Engineer: The target is serine acetyltransferase from Lactobacillales, and the site is mostly loops, with a short stretch of helix. The binder is a nanobody, numbered sequentially along its chain.

Target: MKYVKEVLNNPGLLPKIVVLIYRCGYLIYFKLKIPVIRQLCYIIYRLIDFVIVRLLLNCDLPAATPIGLGLTIYHPYGIIINSSAKIGTGLTIRAQSLIGNKGPAGSPCPVIGDNVDFGIGAKVIGDVRIGDKTKIGVNAVVTKSAPNDSILVGIPAHNIATK

Starting nanobody: QVQLQESGGGLVQAGGSLRLSCAASGSISDFYYATWYRQAPGKQREWVATMFSSGSTVYASSVEGRFTLSRDNAKNTVYLQMNSLKPEDTAVYYCNLFLDNRDYWGQGTQVTVSS

Analyst: However believable, the structures and binding effects here are computed, not measured. Each variant is compared with the reference, the best design so far.

Engineer: In CDR3, F98 rests against target R129. What does F98H do?

Analyst: Predicted binding is sharply reduced, and no reliable pose emerges. The smaller, more polar ring may cover the arginine poorly.

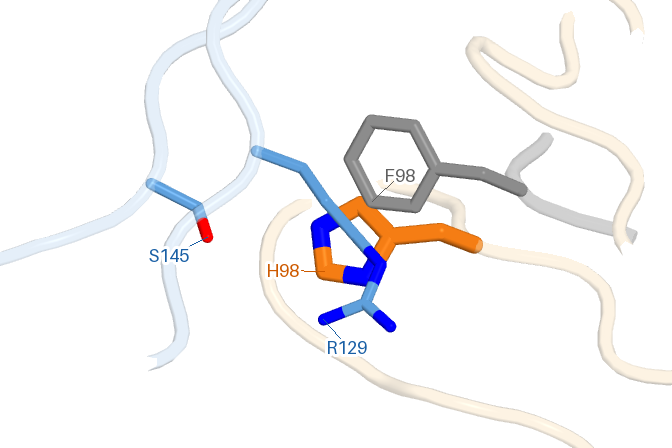
F98H beside target R129 and S145, with the old side chain gray, the new orange and target residues blue. The close-ups each come from a single predicted structure, whose polar contacts are dashed; the text goes by what most predictions agree on, which may be fewer bonds.

Engineer: And Y32I with V58R? In CDR1, Y32 touches target P147 and N148; in CDR2, V58 touches target P66.

Analyst: The pair is expected to hurt badly. Without a dependable pose, neither mutation can be singled out.

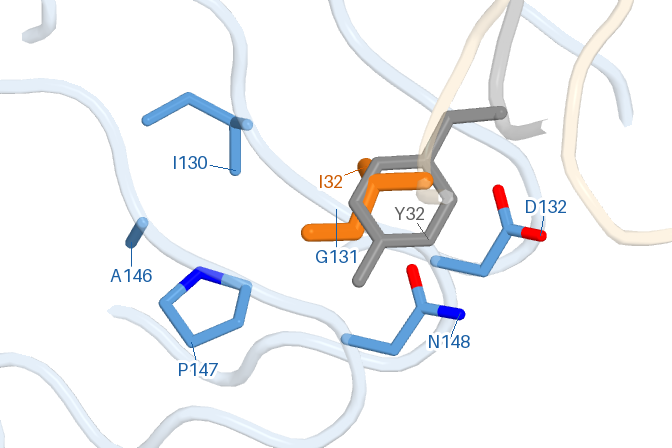
Y32I near target P147 and N148.

Engineer: What about Y32V with Y33W? Binder Y33 lies against target V111 and R129 and hydrogen-bonds to the backbone of V111, G113 and I130.

Analyst: They are predicted to be strongly deleterious, leaving the placement uncertain. Tryptophan may be too bulky, though valine could contribute.

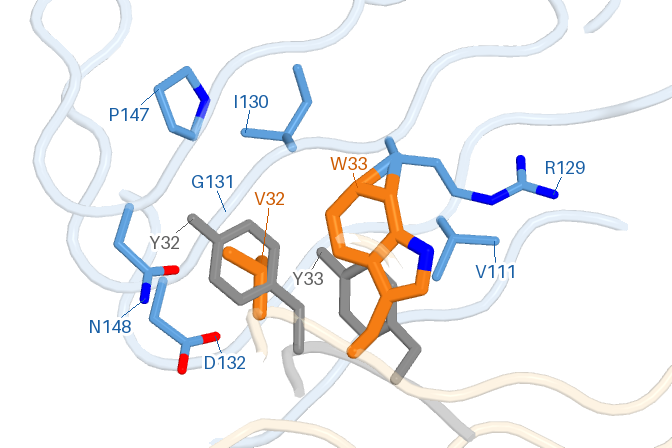
Y33W and Y32V near target V111, R129, P147 and N148.

Engineer: Suppose that same Y33, and V58 beside target P66, change through Y33L and V58Q?

Analyst: The modelled interface improves, making this the reference. L33 loses the hydrogen bonds but still meets target V111 and R129. Q58 keeps its contact and adds hydrogen bonds to the backbone of target P66 and I87, while binder N101 gains contacts with target A146 and P147. Glutamine's amide plausibly satisfies backbone groups that valine cannot.

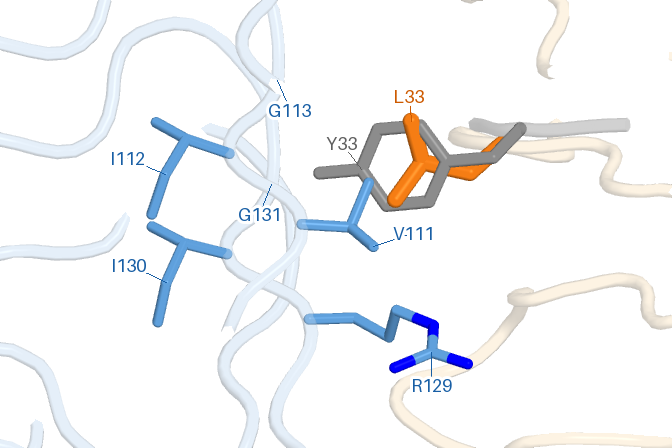
Y33L among target V111, G113, R129 and I130.

Engineer: Next come L33Y, F52Y and S54N. Besides L33's contacts, F52 lies on target I87, G88 and G113, and S54 hydrogen-bonds to target D114.

Analyst: Predicted binding falls steeply, with no trustworthy pose. Larger side chains may crowd these loops.

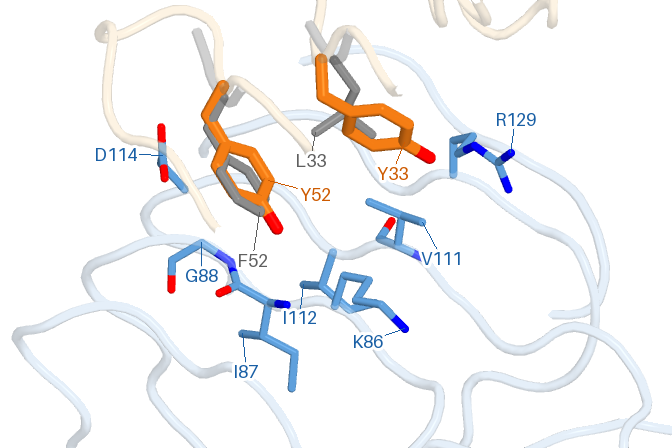
F52Y and L33Y overlaid on the earlier pose, near target I87, G88 and V111.

Engineer: How about F31I, Y32I and N101D? F31 has no stable contact, Y32 touches target P147 and N148, and N101 meets target S145 through P147, bonding to A146's backbone.

Analyst: Predicted binding is improved, and all three carry forward. I32 keeps only target N148, D101 only P147, and binder N96 gains a hydrogen bond to target R129. That bond may offset the losses, but no single mutation earns the credit.

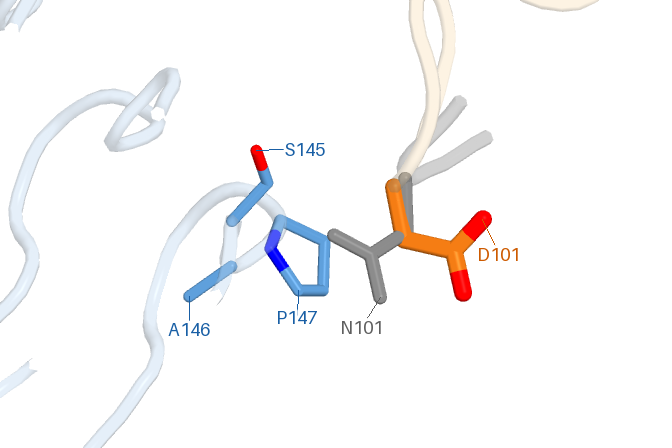
N101D beside target S145, A146 and P147.

Engineer: What of F52H and Q58L, replacing the ring on target G88 and the amide bonded to target P66 and I87?

Analyst: The modelled interface deteriorates severely. The nanobody sits differently, with H52 only grazing target Y29 and F30 and L58 making no lasting contact. Two anchors have probably gone together.

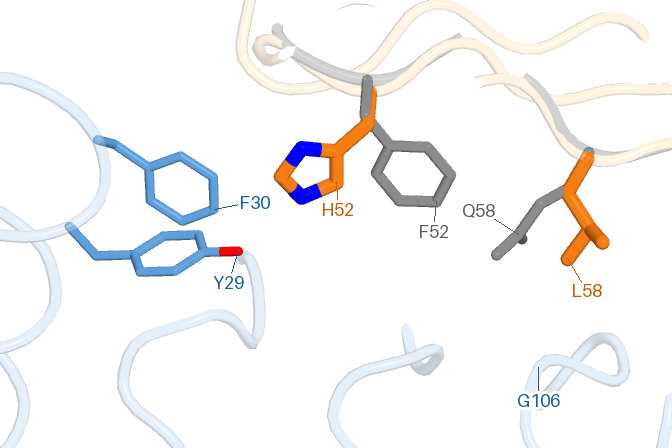
F52H and Q58L, with the old binder overlaid on the new pose, near target Y29, F30 and G106.

Engineer: And L33F with S53I? L33 touches target V111 and R129, while S53 hydrogen-bonds to target D132.

Analyst: This is expected to hurt greatly, and no convincing pose remains. Isoleucine lacks serine's hydroxyl, and phenylalanine may fit poorly; either could matter.

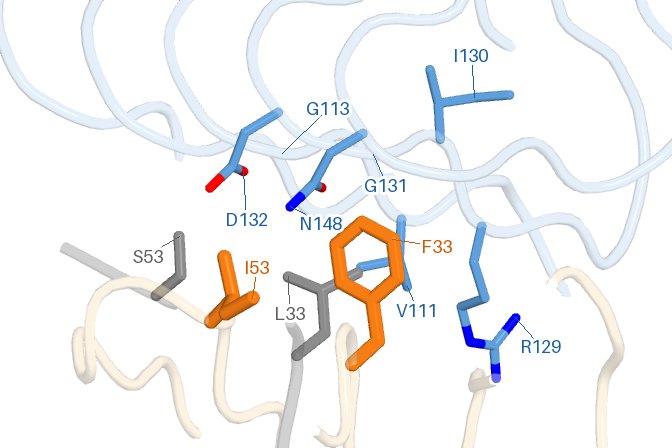
L33F and S53I near target V111, R129 and D132.

Engineer: What does Q58V do alone, given glutamine's bonds to the target backbone?

Analyst: Predicted binding is reduced. Valine still touches target P66 but cannot form those bonds. Binder F52 also trades target G113 for K86, and binder N96 loses its bond to target R129. This suggests glutamine contributes to the earlier gain.

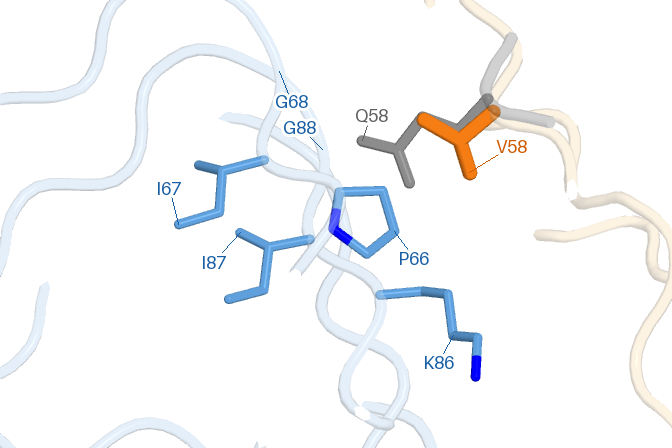
Q58V beside target P66 and I87.

Engineer: Then Q58M with D103Q? Q58 has those same bonds, and D103 only brushes target R129.

Analyst: The combination is predicted to be highly deleterious. M58 touches target P66 and I67, Q103 hydrogen-bonds to target R129 and D127's backbone, and binder E64 loses its packing against target K31. The new contacts apparently cannot make up for losing glutamine's bonds, aspartate's charge, or both.

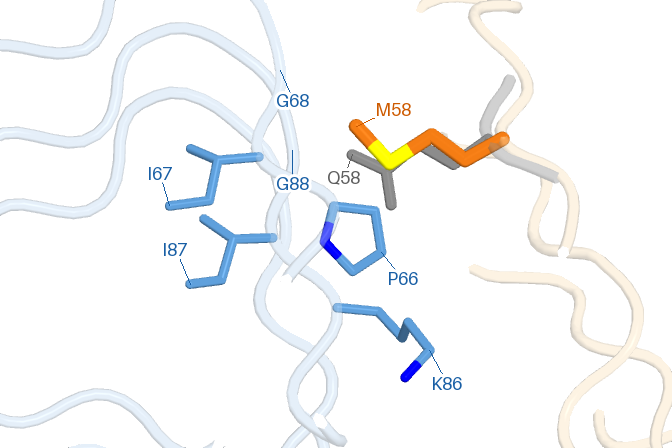
Q58M near target P66, I67 and I87.

Engineer: Consider S54D and F98V. S54 bonds to target D114, and F98 now lies against target R129 and S145.

Analyst: Predicted binding is far weaker, and the pose is unresolved. Aspartate may repel target D114, while valine offers less packing surface than a ring.

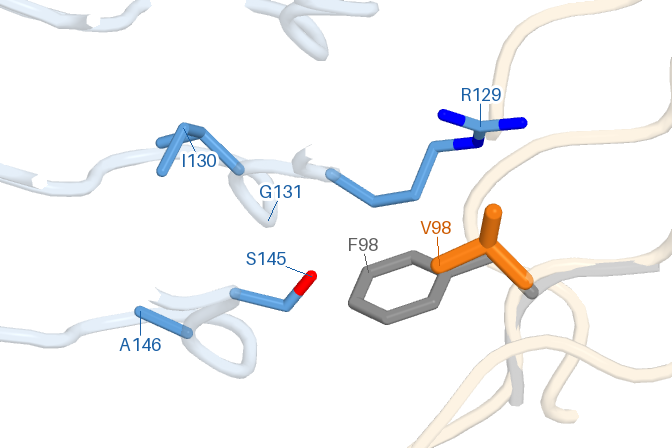
F98V overlaid on the earlier pose, near target R129 and S145.

Engineer: What about F52L alone, where the ring covers target I87, G88 and G113?

Analyst: It is expected to hurt severely, with no reliable placement. Glycines leave the backbone exposed, which probably suits a flat ring better than branched leucine.

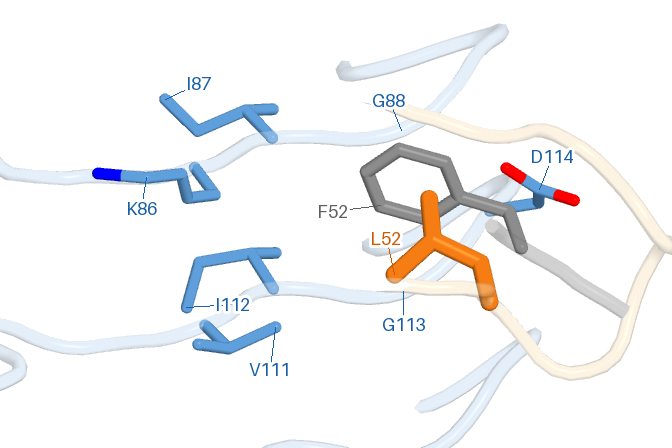
F52L among target I87, G88 and G113.

Engineer: And Q58G, F98Q and D101S? The old residues meet target P66 and I87, R129 and S145, and P147, respectively.

Analyst: Predicted binding is greatly reduced. No credible pose shows why, though losing both the amide at 58 and the ring at 98 is a plausible cause.

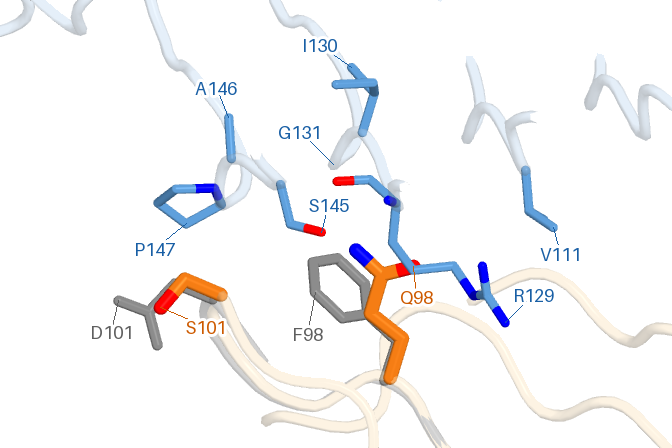
F98Q and D101S overlaid on the earlier pose, near target R129, S145 and P147.

Engineer: How do L33Y, T50N and F52Y fare? T50 skims target K86 and V111, while L33 rests on target V111 and R129, and F52 on I87 and the glycines.

Analyst: The modelled interface deteriorates. Y33 now meets target P66 and K86, N50 grazes K86, and Y52 has no stable contact. Binder N96 also loses its bond to target R129, and F98 its contact with S145. The tyrosines may not fit together in the original arrangement.

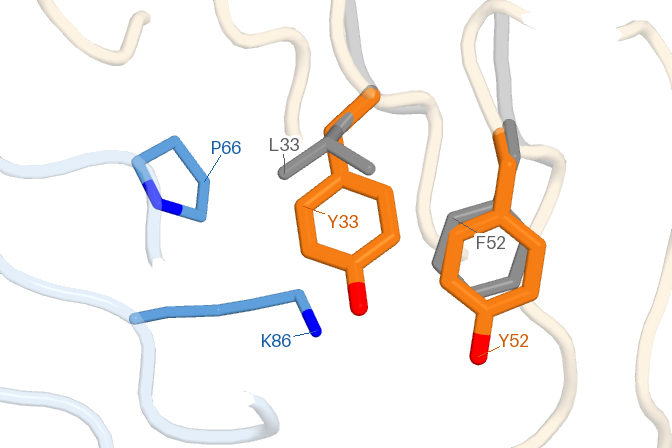
F52Y and L33Y, with the old binder overlaid on the new pose, near target P66 and K86.

Engineer: What does S29A do? That CDR1 serine has no steady contact with the target.

Analyst: It is predicted to be beneficial and joins the reference. A29 has no steady contact either, though binder D103 now packs against target R129. The contacts at 29 don't explain the gain; an effect on loop shape is possible.

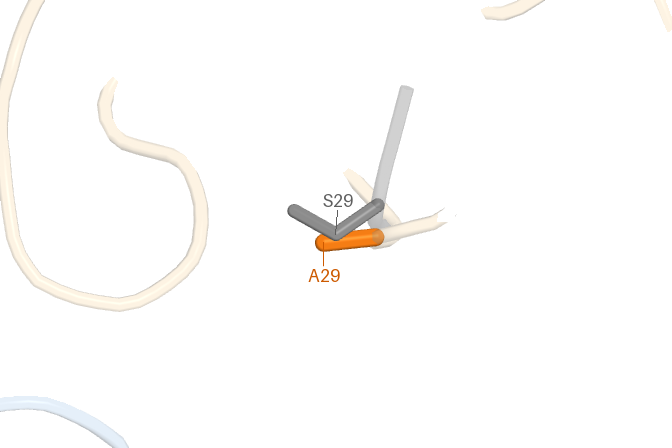
S29A, with no target residue close enough to draw.

Engineer: And L33I, S53I and S54N? L33 touches target V111 and R129, and the serines bond to target D132 and D114.

Analyst: Predicted binding drops heavily, without a dependable pose. Removing both hydroxyls facing the aspartates may be responsible, though isoleucine at 33 could also fit poorly.

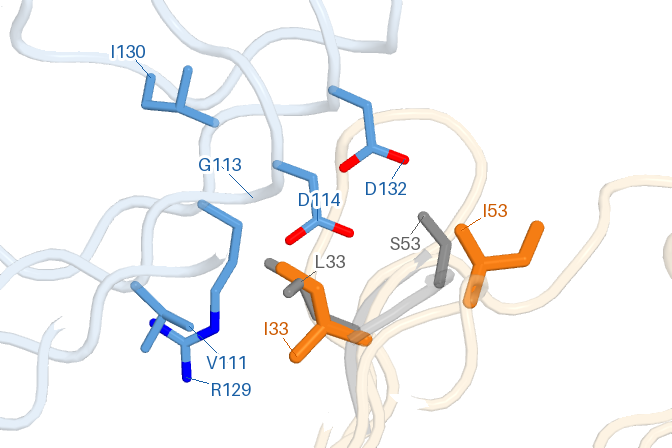
L33I and S53I overlaid on the earlier pose, near target V111, R129 and D132.

Engineer: Which design is best overall?

Analyst: The one carrying S29A, F31I, Y32I, Y33L, V58Q and N101D. Its predicted binding is much improved over the start, and its interface is modelled with confidence.

Final nanobody: QVQLQESGGGLVQAGGSLRLSCAASGSIADIILATWYRQAPGKQREWVATMFSSGSTQYASSVEGRFTLSRDNAKNTVYLQMNSLKPEDTAVYYCNLFLDDRDYWGQGTQVTVSS

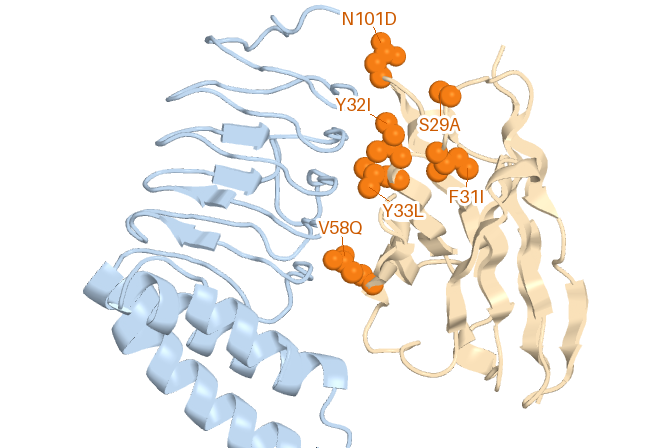
The final complex, with the target pale blue, the binder pale orange and side chains that differ from the start as orange spheres.

Engineer: So what does this target want from a binder?

Analyst: The predictions favor phenylalanine at binder 52 over target G88 and G113, phenylalanine at 98 against target R129, glutamine at 58 bonding to the target backbone, and alanine at 29. Single mutations support each choice.

With less certainty, they favor leucine at binder 33 against target V111, and serines at 53 and 54 facing target D132 and D114. In the final model, binder Y37, N96 and D103 give target R129 polar partners, while framework W47 rests on target P66 and K86, and E64 pairs with target K31.

They disfavor replacing either phenylalanine or giving up the amide at 58. Variants that put a new aromatic at 33 or enlarge those serines also fare poorly, though always alongside other mutations.